User: The target is a DUF6950 domain-containing protein from Alphaproteobacteria, possibly just one domain: MSDIMVRRVAAAQATLDEFVGKPFRWGHNDCARLVAAHLRRMGYKVRVPSKGSYASPRSALKMLRARGFDSMAAAIDAVGLKRIAPAEAVAGDIVQGESGDAFGALGVKLSNGRLLGYHEHAAGAAVLQEVSLQIAWRVTPQ

The starting binder is a nanobody: QVQLVESGGGLVQVGGSLRLSCVVSGSDISGSLLGWYRQAPGKRREMVADILSDGDTDYAGSVKGRFTISRDNAKKTSYLQMNNVKPEDTGVYYCRLIRFDSYWGQGTQVTVSS

Predicted complex (target, then binder):
Amino acid sequence: MSDIMVRRVAAAQATLDEFVGKPFRWGHNDCARLVAAHLRRMGYKVRVPSKGSYASPRSALKMLRARGFDSMAAAIDAVGLKRIAPAEAVAGDIVQGESGDAFGALGVKLSNGRLLGYHEHAAGAAVLQEVSLQIAWRVTPQ
Amino acid sequence: QVQLVESGGGLVQVGGSLRLSCVVSGSDISGSLLGWYRQAPGKRREMVADILSDGDTDYAGSVKGRFTISRDNAKKTSYLQMNNVKPEDTGVYYCRLIRFDSYWGQGTQVTVSS
Repeated sequence: MSDIMVRRVAAAQATLDEFVGKPFRWGHNDCARLVAAHLRRMGYKVRVPSKGSYASPRSALKMLRARGFDSMAAAIDAVGLKRIAPAEAVAGDIVQGESGDAFGALGVKLSNGRLLGYHEHAAGAAVLQEVSLQIAWRVTPQ
Repeated sequence: QVQLVESGGGLVQVGGSLRLSCVVSGSDISGSLLGWYRQAPGKRREMVADILSDGDTDYAGSVKGRFTISRDNAKKTSYLQMNNVKPEDTGVYYCRLIRFDSYWGQGTQVTVSS
């Protein structure tokens, strides 16, 4: 396994360990913060609102727009990540399901075609089967 | 799989009333935002109203005082009561659910006629 791939897998695993078993909570443990934590492990400077500065889907949408973005996809683009075909996503890349929405299903690609994200019937961030990815971003260690 | 099904759309006279319903299946709606959006031909989809699980509501300025959003968590249903409708209220009305992800219904047509 290349040094780059070792870093990708290690960062993804550490992000999983940080968020697994912690219930989803806007402004504390949510999709945006999961992705931000992963990107920071990969060496990116990512600015997110202060913990607890939003606490609902409505205030999360307002916060996103106040920072100049209509969607999380636009916010991820602004980090400087390049979009790639979803089929090209590998461990450590960012992926999103249903497109065109402010808070699409965001996750971190894992090994074996799985992803780290939130799901209706899981008690926190979980390892999930990927279904119908719409967007992917290449995450290159910095 | 989460599904949102809107109903109650149709033709309504200016100044009249109409009630839209959205039934959610495949998801618990506790802790969620339920919303109504609309799209007129050639325009962007715009927020009309939303309601948090605690009952806190928000409205677009163009519908304040005329429209009322409500929710029935036991029936997994969102309602939009449209009163004193105007021609500019014509469009396709979409239900939205936000929990971890965002989901949309297929839409229901509302046409306001004089």

Where do they meet?

Model: The site includes the target's helical Pro57, Arg58, Leu61 and Lys62, and loops carrying Phe24, Trp26, Gly100 to Ala105, and Tyr118 to Glu120. Numbering is sequential along each chain, not by an antibody scheme. All structures and binding effects here are computed, not measured, and could be mistaken.

User: Binder Leu33, in CDR1, rests against target Pro57 and Arg58. Does L33W give better affinity than the parent, meaning the best design so far?

Model: No, poorer predicted affinity. No reliable pose emerges, and tryptophan may be too bulky here.

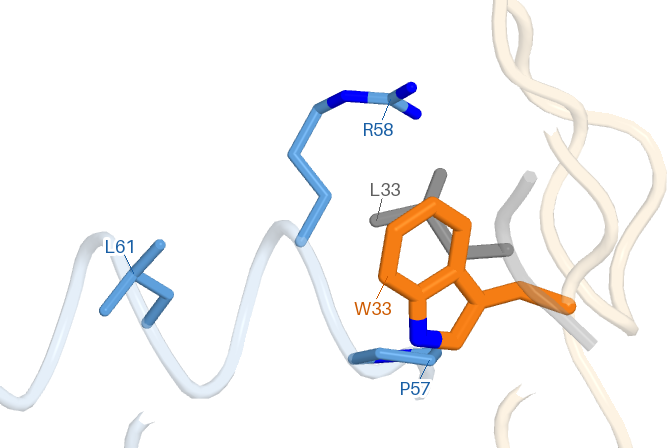
L33W near target Pro57, Arg58 and Leu61, with the old side chain gray, the new orange and the target blue. In every panel, a dashed line is a polar contact in that particular model; the description keeps to bonds found in a majority of the models.

User: Binder Ile51 grazes target Arg58, and binder Arg96 forms a salt bridge with target Asp101. Describe how the I51W plus R96Y variant binds.

Model: It is predicted to bind more weakly than the parent. Its placement is uncertain, and either change could be responsible.

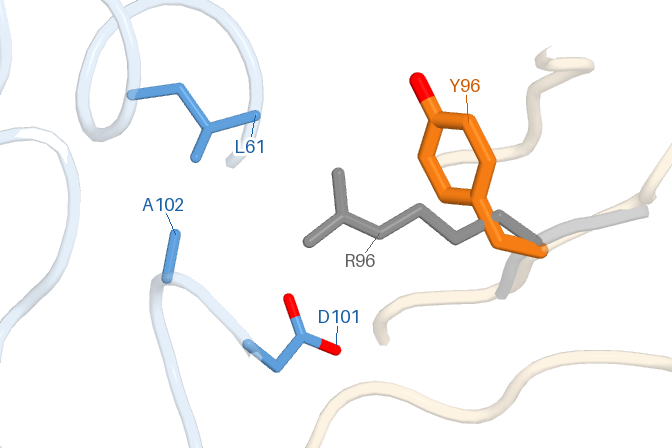
R96Y, overlaid on the parent's pose, near target Leu61, Asp101 and Ala102.

User: Binder Leu52, in CDR2, lies against target Ser56 and Arg58. With only L52T, would binding remain the same?

Model: No, it would be expected to decrease. The pose is unresolved; shorter, more polar threonine may cover that surface poorly.

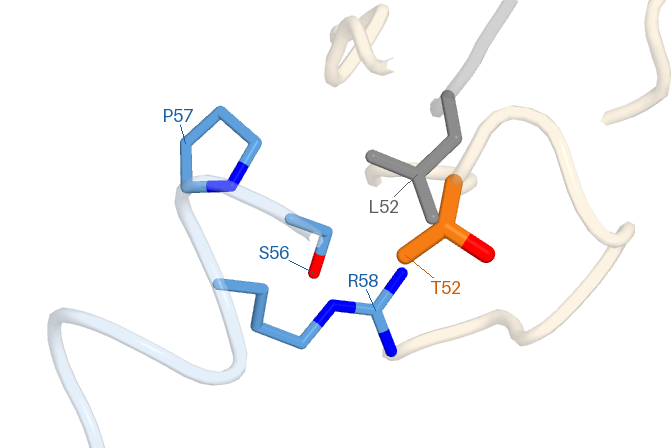
L52T beside target Ser56, Pro57 and Arg58.

User: Does R96F, replacing the CDR3 arginine that pairs with target Asp101, strengthen or weaken the complex?

Model: It greatly strengthens the modelled complex and becomes the parent. Phe96 makes no consistent target contact, and binder Ser102 loses a hydrogen bond to target Asp101. However, binder Tyr37 gains one to target Arg65, while binder Leu52 and Ile98 reach target Pro57 and Phe103, respectively. The benefit seems indirect, perhaps from a better-seated CDR3.

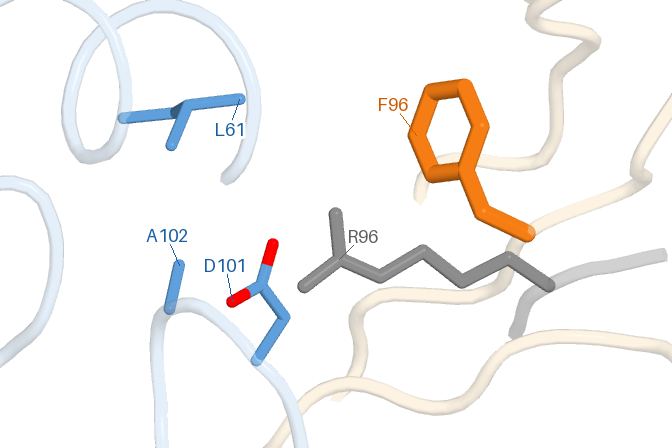
R96F near target Leu61, Asp101 and Ala102.

User: What's the verdict on I51F, where the binder's isoleucine only brushes target Arg58?

Model: Unfavourable, with much weaker predicted binding and no dependable pose. Both aromatics tried here appear in weaker variants, so rings may disturb CDR2's shape.

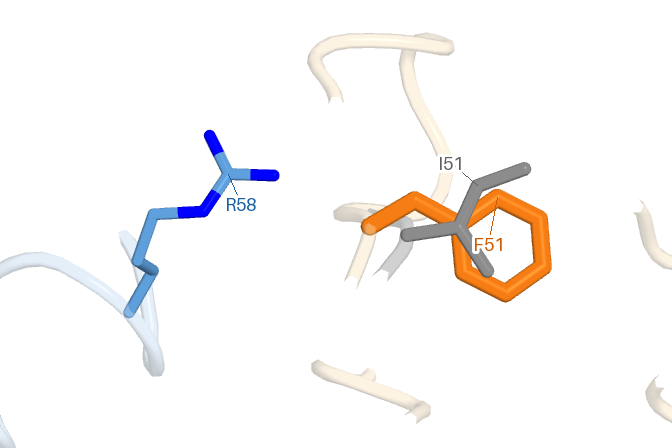
I51F, overlaid on the parent's pose, near target Arg58.

User: Binder Asp56 holds target Arg58 through a salt bridge and a backbone hydrogen bond. Does D56T improve affinity?

Model: No, predicted affinity is far poorer. Threonine keeps the backbone bond but loses the salt bridge, suggesting that the negative charge matters.

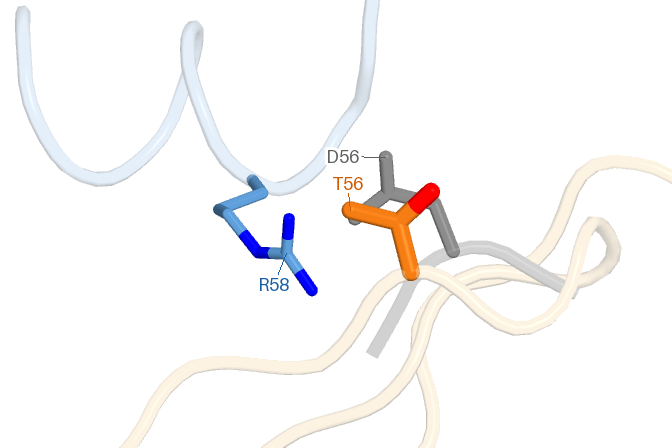
D56T beside target Arg58.

User: Binder Ser32 skims target Pro57, while binder Ser102 hydrogen-bonds to the target backbone from Gly100 to Phe103. How does S32I with S102L compare?

Model: It binds far more weakly in the prediction. The pose moves, Ile32 finds no lasting contact, and Leu102 trades those bonds for packing against target Leu61. Binder Arg44 also approaches the like-charged target Arg65. The lost bonds are a plausible cause, though neither change is isolated.

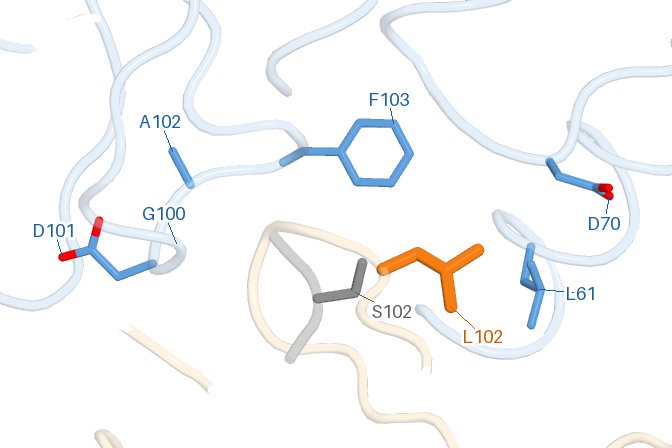
S102L near target Leu61 and Gly100 to Phe103.

User: Binder Asp28 makes a backbone hydrogen bond to target Glu120, despite their like charges, and binder Asp58 pairs with target Lys62. With D28R and D58K, would binding stay the same?

Model: No, predicted binding would drop sharply, with no convincing pose. The binder's Lys58 might repel target Lys62 and Arg58, but this variant cannot separate the changes.

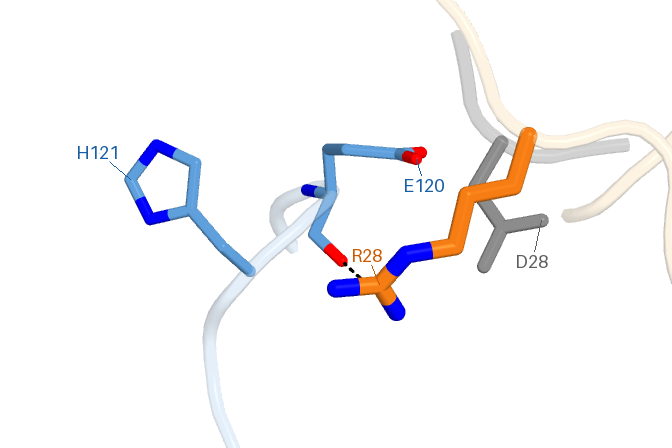
D28R near target Glu120 and His121.

User: Does S102N, at the binder serine bonded to the target's loop backbone, strengthen or weaken the complex?

Model: It is predicted to weaken it greatly, leaving the pose uncertain. Asparagine can also hydrogen-bond, so serine's small size and precise geometry probably matter.

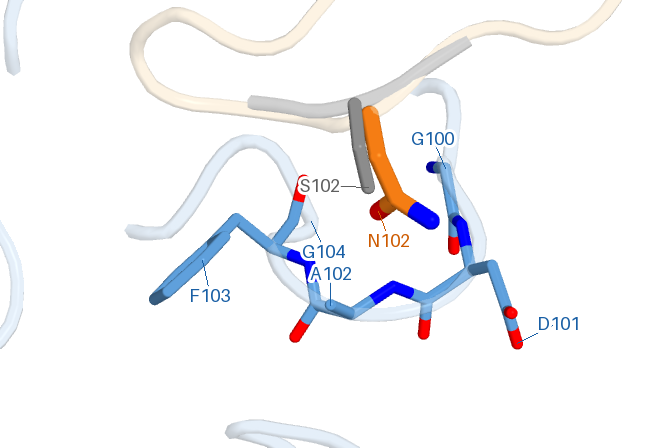
S102N, overlaid on the parent's pose, near target Gly100 to Gly104.

User: Binder Arg99 has a salt bridge to target Glu120 and a backbone hydrogen bond to target Trp26. What's the verdict on R99S?

Model: Unfavourable, with far weaker binding expected. No trustworthy pose appears, but serine lacks the reach and charge to replace that bridge.

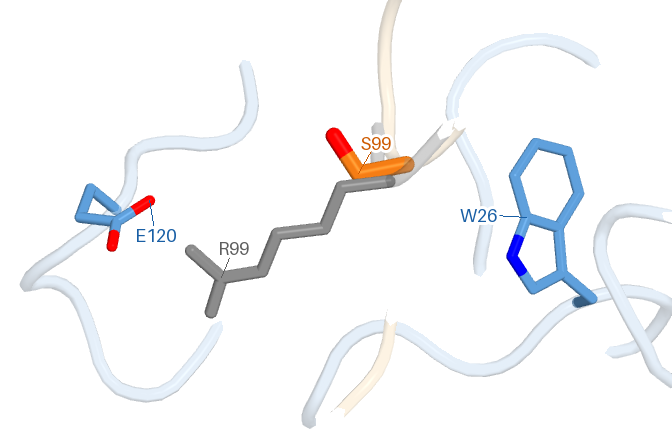
R99S, overlaid on the parent's pose, near target Trp26 and Glu120.

User: Binder Asp58 pairs with target Lys62, and binder Asp101 sits against target Gly104. Do D58E and D101S together improve affinity?

Model: Yes, better predicted affinity, and both carry forward. Glu58 bridges target Arg58 as well as Lys62, while Ser101 lightly touches target Phe103 to Ala105. Binder Val2 and Arg99 gain packing against target Glu120, and binder Asp28 loses its bond there. Glutamate's reach could help, as could removing a charge beside an acidic target loop; the credit cannot be divided.

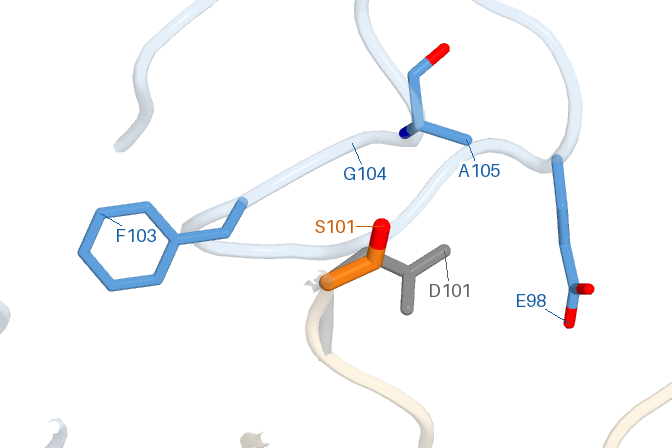
D101S near target Glu98, Phe103, Gly104 and Ala105.

User: Describe binding with L33Y, replacing the binder leucine against target Pro57 and Arg58.

Model: It is modelled as weaker than the parent's. Tyrosine keeps both contacts and adds target Leu61, but binder Leu52 leaves target Pro57 and binder Arg99 loses its bond to target Trp26. The ring may displace its neighbours.

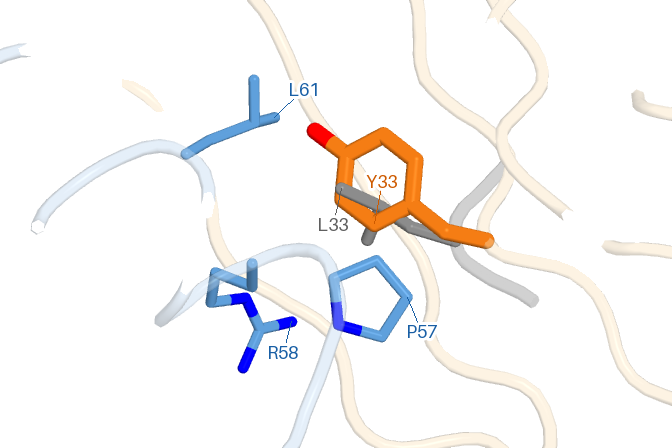
L33Y beside target Pro57, Arg58 and Leu61.

User: Binder Thr57 hardly contacts target Arg58, while binder Ser102 bonds to the backbone of target Ala102 and Phe103. With T57W and S102L, would binding remain the same?

Model: No, it would be expected to fall steeply, and the pose is unclear. Every variant replacing Ser102 has suffered, although Trp57 could contribute here.

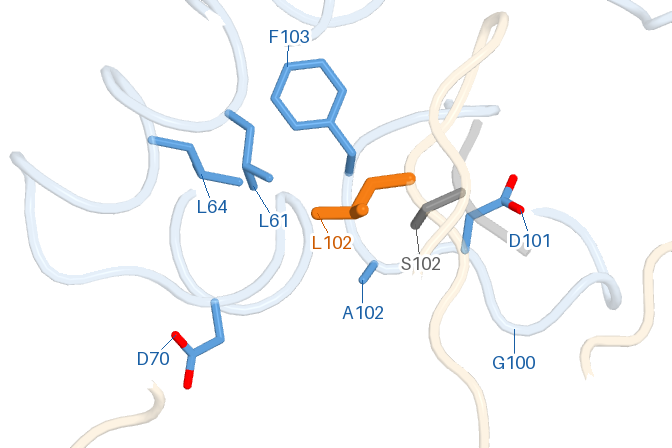
S102L near target Leu61, Leu64 and Gly100 to Phe103.

User: Binder Ile98 nestles among target Trp26, Pro57, Leu61 and Phe103. Does I98L strengthen or weaken the complex?

Model: It strengthens the predicted complex greatly and joins the parent. Leucine keeps all those partners, binder Phe96 now meets target Leu61, and binder Ser101 settles against target Gly104 and Ala105. Binder Glu58 loses its bridge to target Arg58. Branching farther from the backbone probably suits this hydrophobic patch, letting CDR3 sit closer.

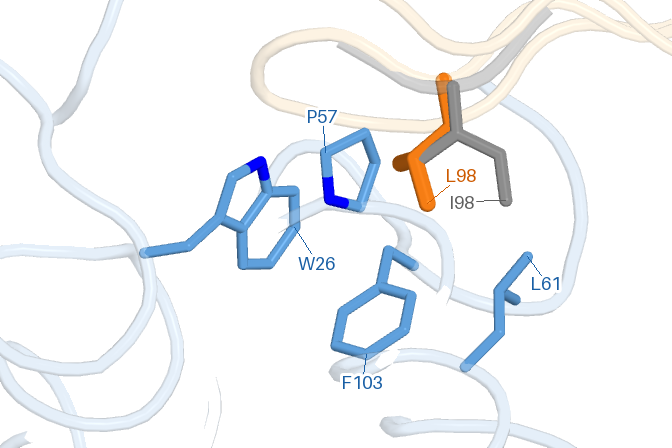
I98L among target Trp26, Pro57, Leu61 and Phe103.

User: Binder Asp50 forms a salt bridge with target Arg58. What's the verdict on D50E?

Model: Unfavourable, with much weaker computed binding and no settled pose. The charge is unchanged, so the extra carbon probably misplaces the carboxylate.

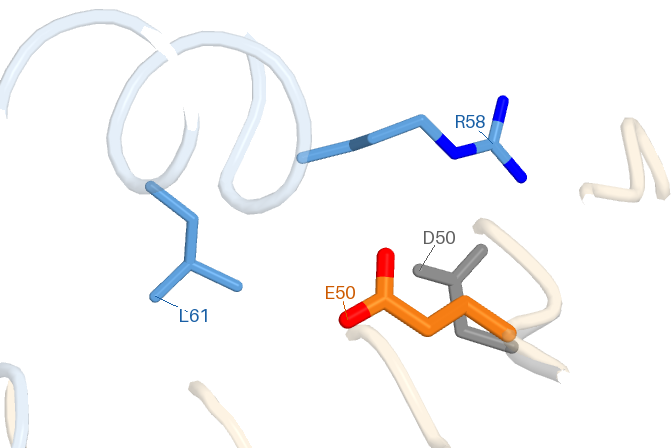
D50E, overlaid on the parent's pose, near target Arg58 and Leu61.

User: Binder Leu33 still contacts target Pro57 and Arg58. Does L33M improve affinity?

Model: No, poorer predicted affinity. Methionine keeps both contacts, and binder Glu58 even regains its bridge to target Arg58, so contacts don't explain the loss. Leucine's compact, branched shape may simply fit better than any replacement tried.

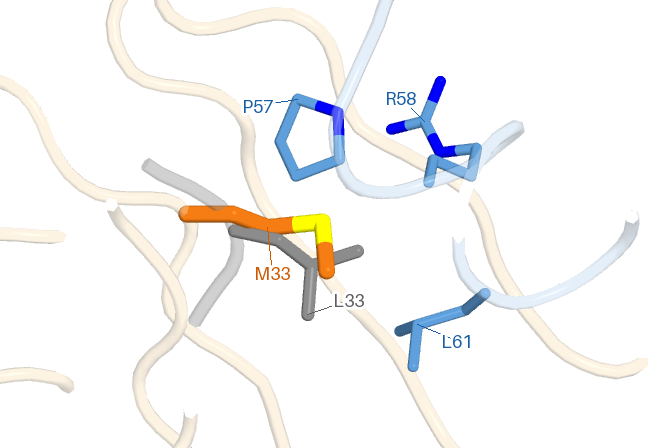
L33M beside target Pro57, Arg58 and Leu61.

User: Binder Asp28 now only grazes target Glu120. Describe how the variant with D28R alone binds.

Model: It is predicted to bind about as the parent does, so the parent stays. Arg28 lies against target Glu120, makes a backbone hydrogen bond to it and bonds to target His121, while binder Arg99 loses its bond to target Trp26. These effects may cancel. This also points to D58K in the earlier pair's loss, though the parent was different then.

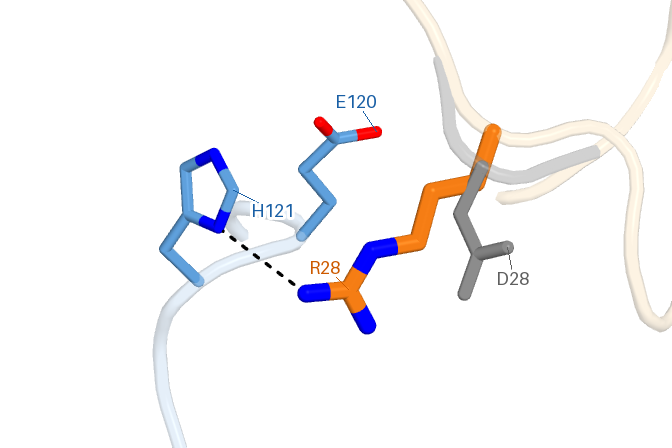
D28R beside target Glu120 and His121.

User: Which design is best overall?

Model: The one combining D58E, R96F, I98L and D101S, with a confidently modelled interface and far better predicted binding than the start: QVQLVESGGGLVQVGGSLRLSCVVSGSDISGSLLGWYRQAPGKRREMVADILSDGDTEYAGSVKGRFTISRDNAKKTSYLQMNNVKPEDTGVYYCFLLRFSSYWGQGTQVTVSS

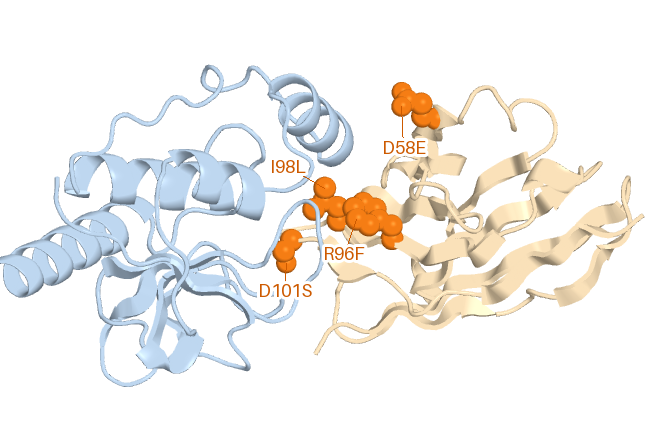
The final complex, with the target pale blue, the binder pale orange and side chains differing from the start as orange spheres.

User: What does this target want from a binder?

Model: The predictions favour acids facing target Arg58 and Lys62: aspartate at binder positions 50 and 56, and glutamate at 58, which was tested only alongside Ser101. They favour binder Leu33 and Leu52 against target Pro57 and Arg58, Leu98 in the hydrophobic patch, and Phe96 beside target Leu61.

Along CDR3, they favour Arg99 pairing with target Glu120 and a small Ser102 bonding to the target backbone. Binder Phe100, never varied, covers target Phe24 and Tyr118 to Glu120.

They argue against aromatics at binder positions 33 and 51, methionine at 33, threonine at 52, a longer acid at 50, larger residues at 102, losing the charge at 56 or 99, and probably a positive charge at 58. Added contacts alone do not assure better predicted binding; side-chain shape appears to count heavily.